# Side-chain swaps in a minibinder against a Eubacteriales transcriptional regulator

The target is the transcriptional regulatory protein, C-terminal domain protein, from Eubacteriales.

Target sequence: MSNAIALQETFVTESKPRTYPLLRRASRKLTEFRFKDLFIDLRAHRVFRQEEEVALTPREYALLETLVRNRNIALTRSQLLTDAWGYDYIGESRTVDVHINRVRRKLGLEQEIQTVFKVGYRLNTRGLL

Starting binder sequence: DPPFTPEDRLLMAAFDLFDRAMKGKLDDDSPAGIRLFRDVDRDVADPKKIPGAIAYLRRILAQ

Backbone model:
């Protein structure tokens, strides 16, 4: 991925990635995830930052897990609602934006959990740093 | 889930105003629309800047 110029493209437009059954199957086998100063035990639903456990609500954890299992893929707000809140969720759709902000701050991922203009959100694990 | 905090409500208000500005006032493919998105996206990550973002968005909507 290119540098700042590529970031401009992700803010303006982005092709919606197809749902990839193979990618989702490989992500379902993931039992732990390590990224920067984070460790996620996906079996135990526990999250650690700098080796200290971070308390996430069930929705915050579900949102994080969805982003991790679909890392580097932009997910729409609708996809995030479905995956983290469930198919029959009825309520305030802005809850996605609120929870993204909470997760960003609790884990120090303000630069890595990116807003993708006109699409939704993405966890970017391929940045230059 | 815990109830929405005052900070959460400010964030929700900022996104509501941003969506209204992009729907009715700006071409989202224009340089002005892209700059607005970038500025709002940056500012909502910092709770101290959310009230300023809201004020700016209200000025855009009032024009």
């Amino acid at each position: 991925m290119s540098n700042a110029i590529a970031l401009q493209e992700t803010f303006v437009t982005e092709s919606k990635p197809r749902t990839y059954p193979l990618l989702r199957r490989a992500s379902r086998k993931l039992t732990e995830f390590r990224f920067k100063d984070l460790f996620i035990d996906l079996r135990a639903h526990r999250v650690f930052r700098q080796e200290e456990e971070v308390a996430l609500t069930p929705r915050e954890y579900a949102l994080l897990e969805t982003l991790v299992r679909n890392r580097n893929i932009a997910l729409t707000r609708s996809q995030l609602l479905t995956d983290a809140w469930g198919y029959d969720y009825i309520g305030e759709s802005r809850t996605v934006d609120v929870h993204i902000n909470r997760v960003r701050r609790k884990l120090g991922l303000e630069q890595e959990i990116q807003t993708v203009f006109k699409v939704g959100y993405r966890l970017n694990t391929r940045g230059l740093l | 889930d815990p109830p929405f905090t005052p900070e959460d409500r400010l964030l929700m208000a900022a996104f509501d105003l941003f969506d209204r500005a992009m729907k009715g006032k700006l071409d989202d493919d224009s340089p002005a629309g892209i700059r607005l998105f970038r500025d709002v996206d940056r500012d909502v990550a910092d709770p101290k800047k959310i009230p300023g973002a809201i004020a700016y968005l209200r000025r855009i909507l009032a024009q």

All structures and binding outcomes here are computed, and none has been measured.

## A to K at position 45

The binder's A45, in helix 2, only grazes the target's N101. With lysine in its place, predicted affinity rises sharply, and this variant becomes the best design so far. K45 lies against the target's R104 and hydrogen-bonds to the backbone of its E110. These contacts, beyond alanine's reach, appear to outweigh the cost of bringing two positive charges together.

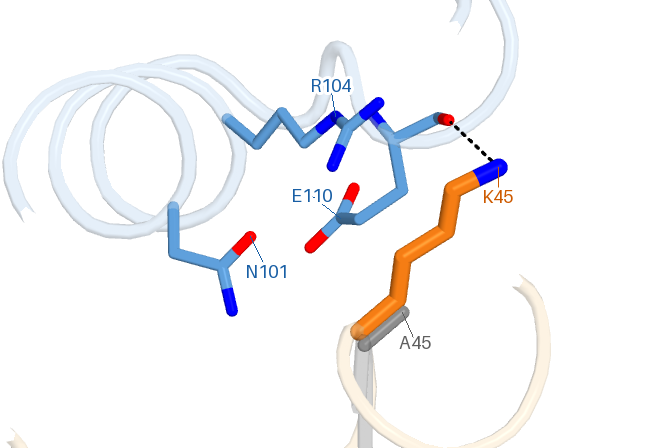
A to K at position 45, with the old side chain gray, the new one orange, and target residues N101, R104 and E110 blue. These views use one predicted model apiece and draw its polar contacts as dashes; only those that persist from model to model count as bonds in the text.

## G to A at position 52

G52, in the binder's helix 3, has no lasting contact with the target. Predicted affinity holds about level, and the swap is not kept. Alanine makes no stable contact either, and its usual advantage over glycine in helices brings no evident benefit.

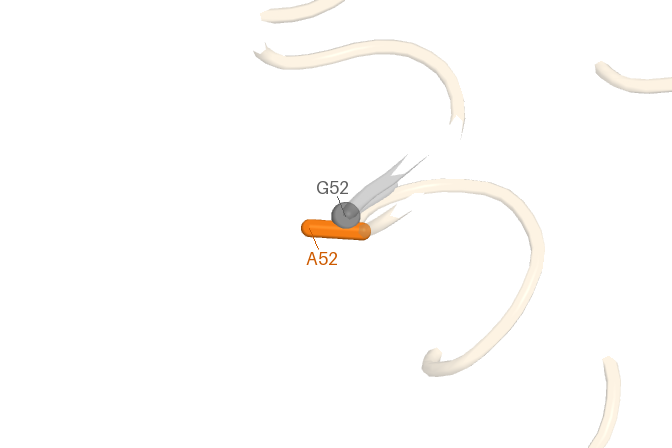
G to A at position 52, with no target residue near enough to draw.

## P to L at position 47

Also in helix 3, the binder's P47 rests against the target's R105. The modelled interface deteriorates badly, and proline stays. The leucine variant cannot be placed reliably on the target, so its contacts offer no explanation.

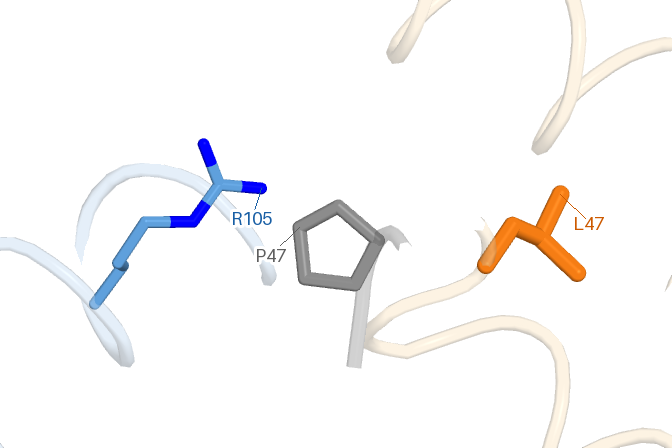
P to L at position 47, overlaid on the earlier pose beside target R105.

## D to P at position 41

The binder's D41 hydrogen-bonds from helix 2 to T115, on a target strand. Predicted affinity falls steeply, and the swap is dropped. No dependable binding arrangement emerges. Proline's side chain cannot make that hydrogen bond, and its ring may also distort the helix.

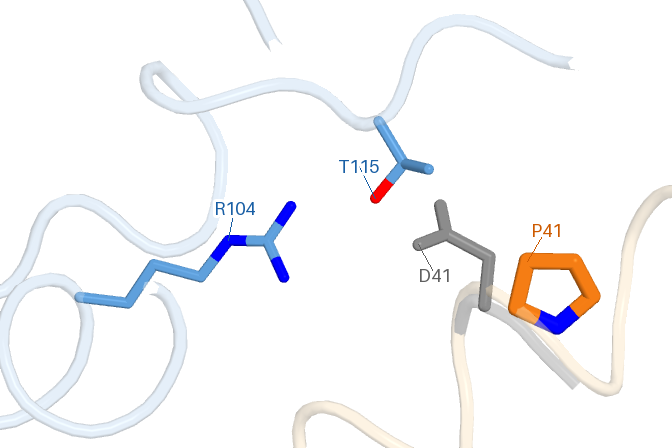
D to P at position 41, overlaid on the earlier pose near target R104 and T115.

## D to E at position 41

This step lengthens the same binder aspartate, the partner of target T115, by one carbon. The modelled interface deteriorates, so D41 remains. Glutamate keeps the hydrogen bond, leans on T115 and adds a salt bridge to the target's R104. Those contacts do not explain the loss, though the longer chain may fit with some strain.

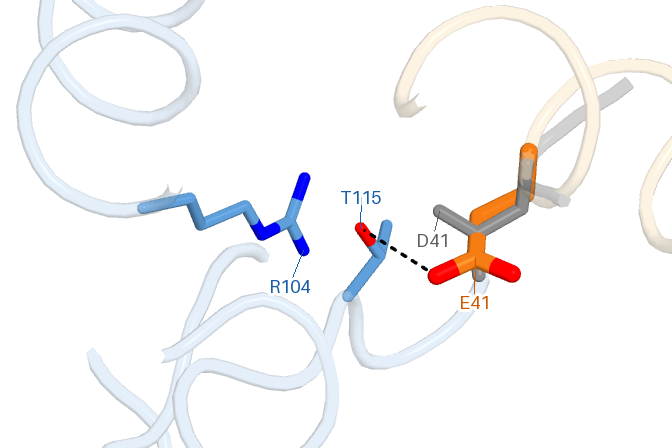
D to E at position 41, with target R104 and T115.

## F to P at position 4

F4, in the binder's opening loop, lies against T95 and V98 on a target helix. Predicted affinity falls, and phenylalanine is retained. Proline merely brushes the target's R102, while the binder's M12 loses contact with target E92. The small ring probably cannot cover the surface that the aromatic one buries.

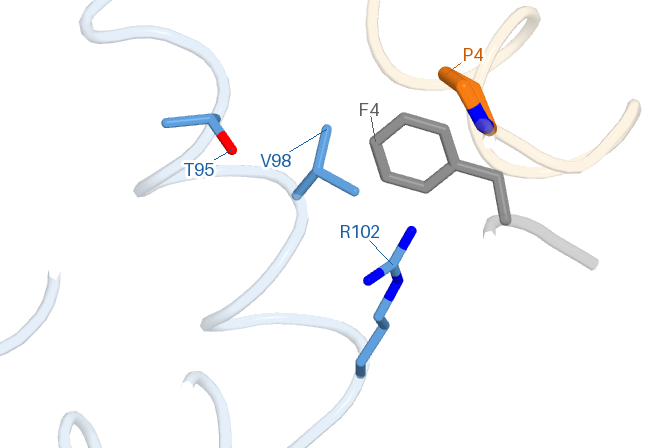
F to P at position 4, with target T95, V98 and R102.

## D to I at position 8

From helix 1, the binder's D8 touches the target's V98 and forms a salt bridge with its R102. The swap brings a large fall in predicted affinity and is discarded. The variant's placement is uncertain. Isoleucine might suit the valine, but it offers the arginine no countercharge, which is a likely cause.

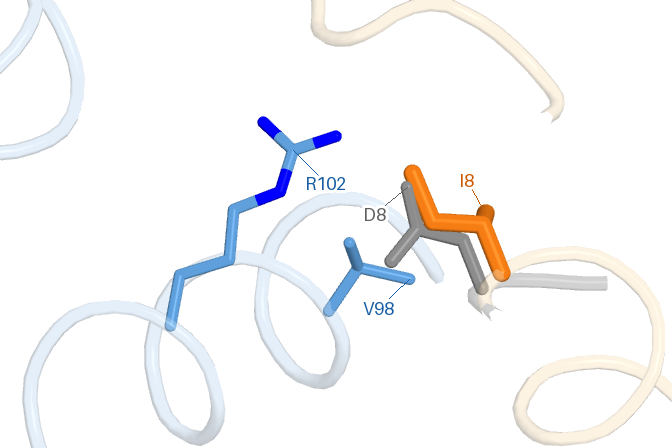
D to I at position 8, overlaid on the earlier pose near target V98 and R102.

## P to V at position 47

Valine now replaces the binder proline that meets target R105. The modelled interface is about as good as before, and the best design so far stands. V47 has no persistent target contact, which suggests that proline's touch on R105 is dispensable and that leucine's penalty has another source.

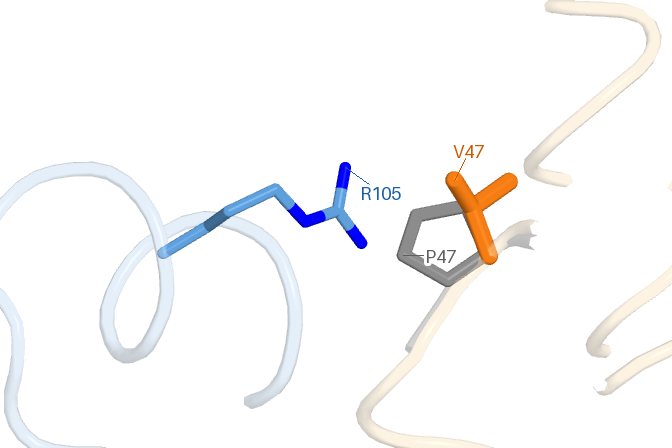
P to V at position 47, with target R105.

## P to N at position 47

The same binder proline, lying against target R105, gives way to a polar amide. Predicted affinity hardly moves, and P47 stays. Asparagine hydrogen-bonds to R105 without net gain. Since proline, valine and asparagine are all smaller than leucine, bulk may matter more here than polarity.

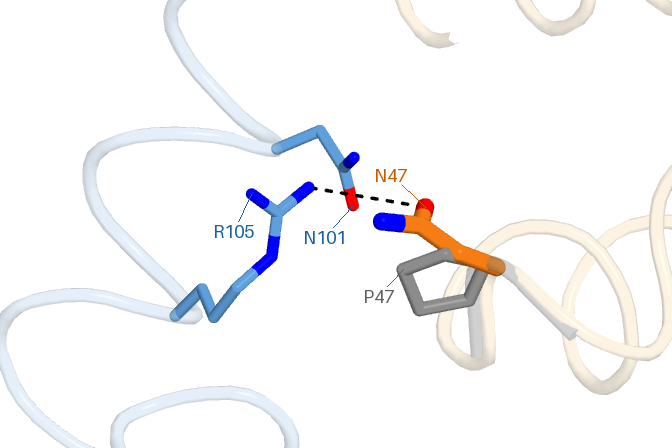
P to N at position 47, with target N101 and R105.

## D to E at position 1 and D to S at position 28

Both residues sit in binder loops. D1 touches the target's R59, while D28 lies against target F117 and K118 and forms a salt bridge with the lysine. The modelled interface improves, and both swaps are carried forward. E1 still meets R59, and S28 stays against F117 while hydrogen-bonding to K118. A neutral partner for that lysine seems acceptable at position 28, but the gain cannot be assigned to either swap alone.

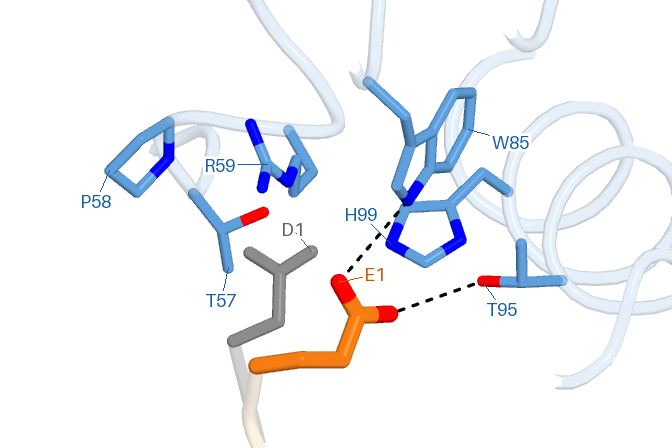
D to E at position 1, with target residues including T57, R59 and H99.

## D to Y at position 16

The binder's D16, in helix 1, forms a salt bridge with target R94. Predicted affinity falls below that of the best design so far, which keeps its aspartate. Tyrosine finds no lasting partner, and the binder's M12 also loses contact with R94. The salt bridge may help hold the arginine where other side chains can pack against it.

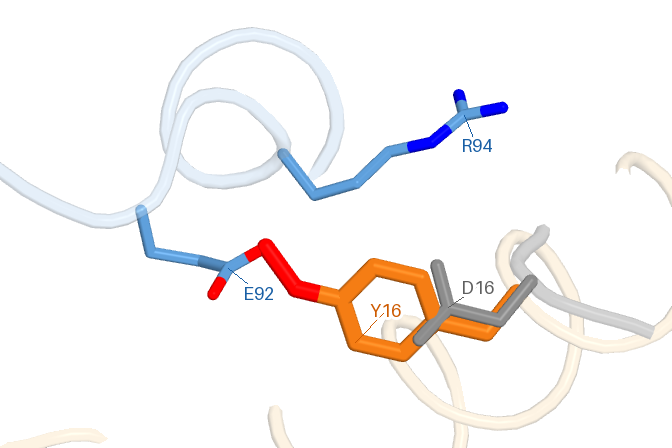
D to Y at position 16, with target E92 and R94.

## D to L at position 8

Leucine replaces the binder aspartate that touches target V98 and pairs with target R102. The modelled interface deteriorates severely, and D8 is retained. As with isoleucine, no trustworthy placement results. Two differently shaped hydrocarbons faring alike points to the missing charge as the probable cause.

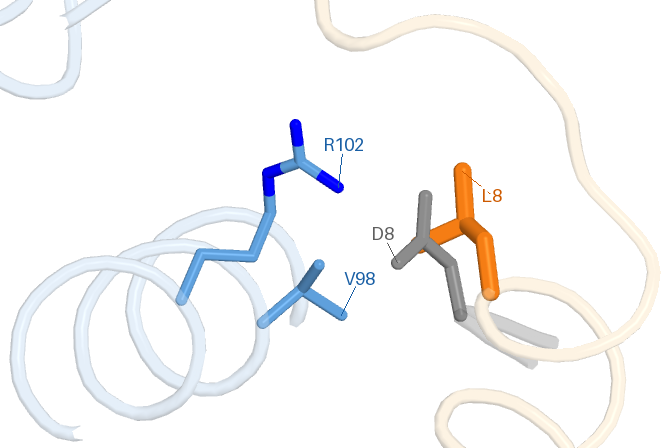
D to L at position 8, with target V98 and R102.

## D to H at position 41

This step puts an imidazole ring where the binder's D41 hydrogen-bonds to target T115. Predicted affinity falls a long way, and the swap is set aside. Histidine touches T115 but makes no hydrogen bond to it. Both replacements lacking a carboxylate cost more than glutamate does, so the site seems to prefer an acid, especially a short one.

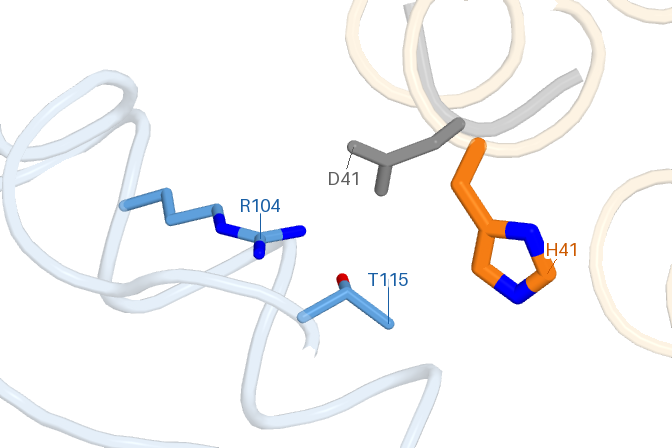
D to H at position 41, with target R104 and T115.

## D to W at position 29 and V to K at position 44

The binder's loop residue D29 forms a salt bridge with target K118, and its V44, in helix 2, has a backbone hydrogen bond with target N101. Together the swaps make the modelled interface deteriorate greatly, and neither is kept. W29 lies against K118 without balancing its charge. K44 preserves the backbone bond and adds a hydrogen bond to target T115, but sits near the target's positive R104. Lost attraction, new repulsion or both could be responsible.

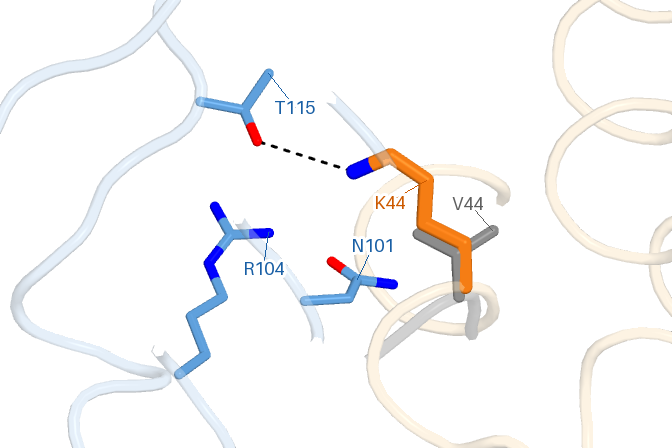
V to K at position 44, with target N101, R104 and T115.

## M to I at position 12

M12, in the binder's helix 1, nestles among the target's E92, R94 and V98. Predicted affinity is essentially unchanged, and methionine remains. Isoleucine reaches R94 and V98 but not E92, suggesting that this last contact contributes little.

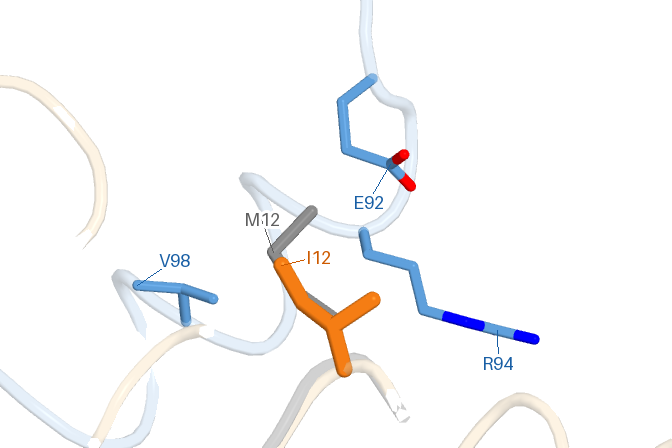
M to I at position 12, with target E92, R94 and V98.

## E to S at position 7 and F to L at position 37

The binder's E7, in helix 1, forms a salt bridge with target R105, and its F37, in helix 2, covers target T115 and F117. A steep fall in predicted affinity follows, and both swaps are dropped. Serine has no stable target contact, and leucine retains F117 but loses T115. Either the broken ion pair or the reduced packing may be to blame, and this step cannot separate them.

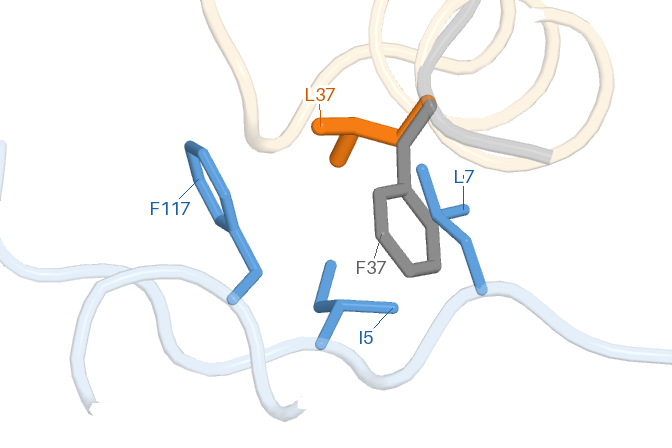
F to L at position 37, with the old binder overlaid on the new pose near target I5, L7 and F117.

## F to L at position 15

The binder's F15 extends from helix 1 onto the target's R94 and D97. Predicted affinity rises, and the swap joins the best design so far. L15 keeps both contacts and gains a backbone hydrogen bond with R94. Leucine's side chain cannot form such a bond itself, so its smaller size probably lets the partners settle closer.

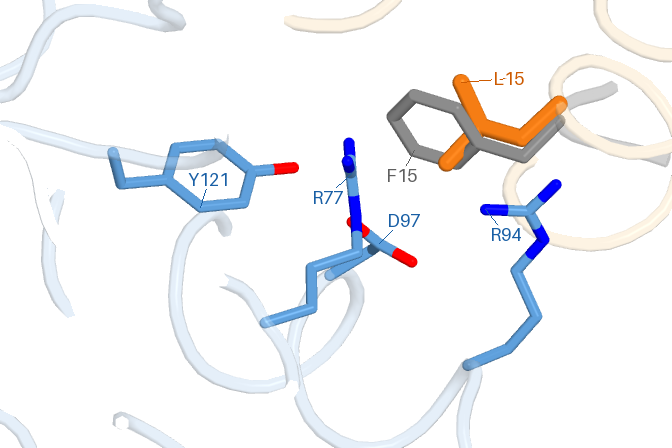
F to L at position 15, with target R77, R94, D97 and Y121.

## D to E at position 8 and M to V at position 12

In the binder's helix 1, D8 touches target V98 and pairs with target R102, while M12 meets target E92, R94 and V98. The modelled interface fares about the same, and neither swap is adopted. E8 preserves both of aspartate's contacts, whereas V12 reaches only R94. This fits a need for charge at position 8 and some latitude at position 12, although opposing effects could be cancelling.

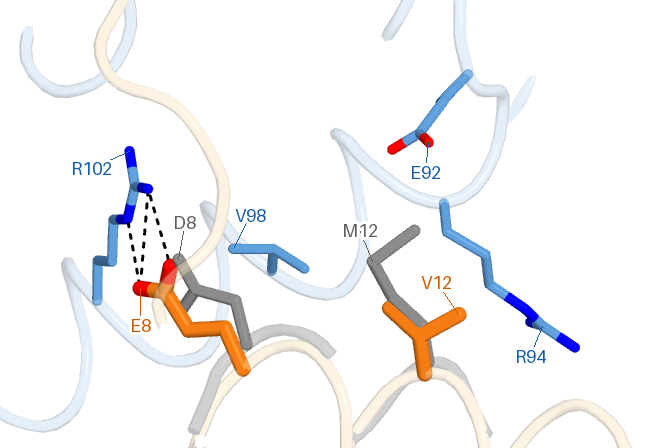
D to E at position 8 and M to V at position 12, with target E92, R94, V98 and R102.

## The resulting design and the target's preferences

The best design overall carries A to K at position 45, D to E at position 1, D to S at position 28 and F to L at position 15. Its interface is modelled with confidence, and its predicted affinity is far above that of the start.

Final binder sequence: EPPFTPEDRLLMAALDLFDRAMKGKLDSDSPAGIRLFRDVDRDVKDPKKIPGAIAYLRRILAQ

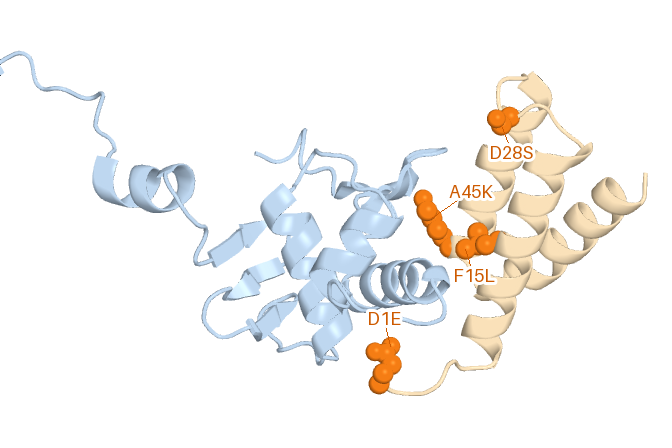
The whole final complex, with the target pale blue, the binder pale orange and the side chains that differ from the start as orange spheres.

The predictions favor a binder that meets this target's basic residues with acids. The clearest cases are binder position 8, facing target R102, and position 16, facing target R94. Acids at positions 7 and 29, opposite target R105 and K118, also look useful, though that evidence comes from paired swaps. Position 41 does best with aspartate, hydrogen-bonded to target T115.

For packing, the predictions favor phenylalanine over proline at binder position 4, against target T95 and V98, and leucine over phenylalanine at position 15. Lysine at position 45, long enough to reach the backbone of target E110, gives the largest predicted gain. Position 12 accepts isoleucine, and position 47 tolerates compact side chains. The swaps to avoid are those that strip away a paired acid, lengthen or neutralize position 41, or put leucine at position 47.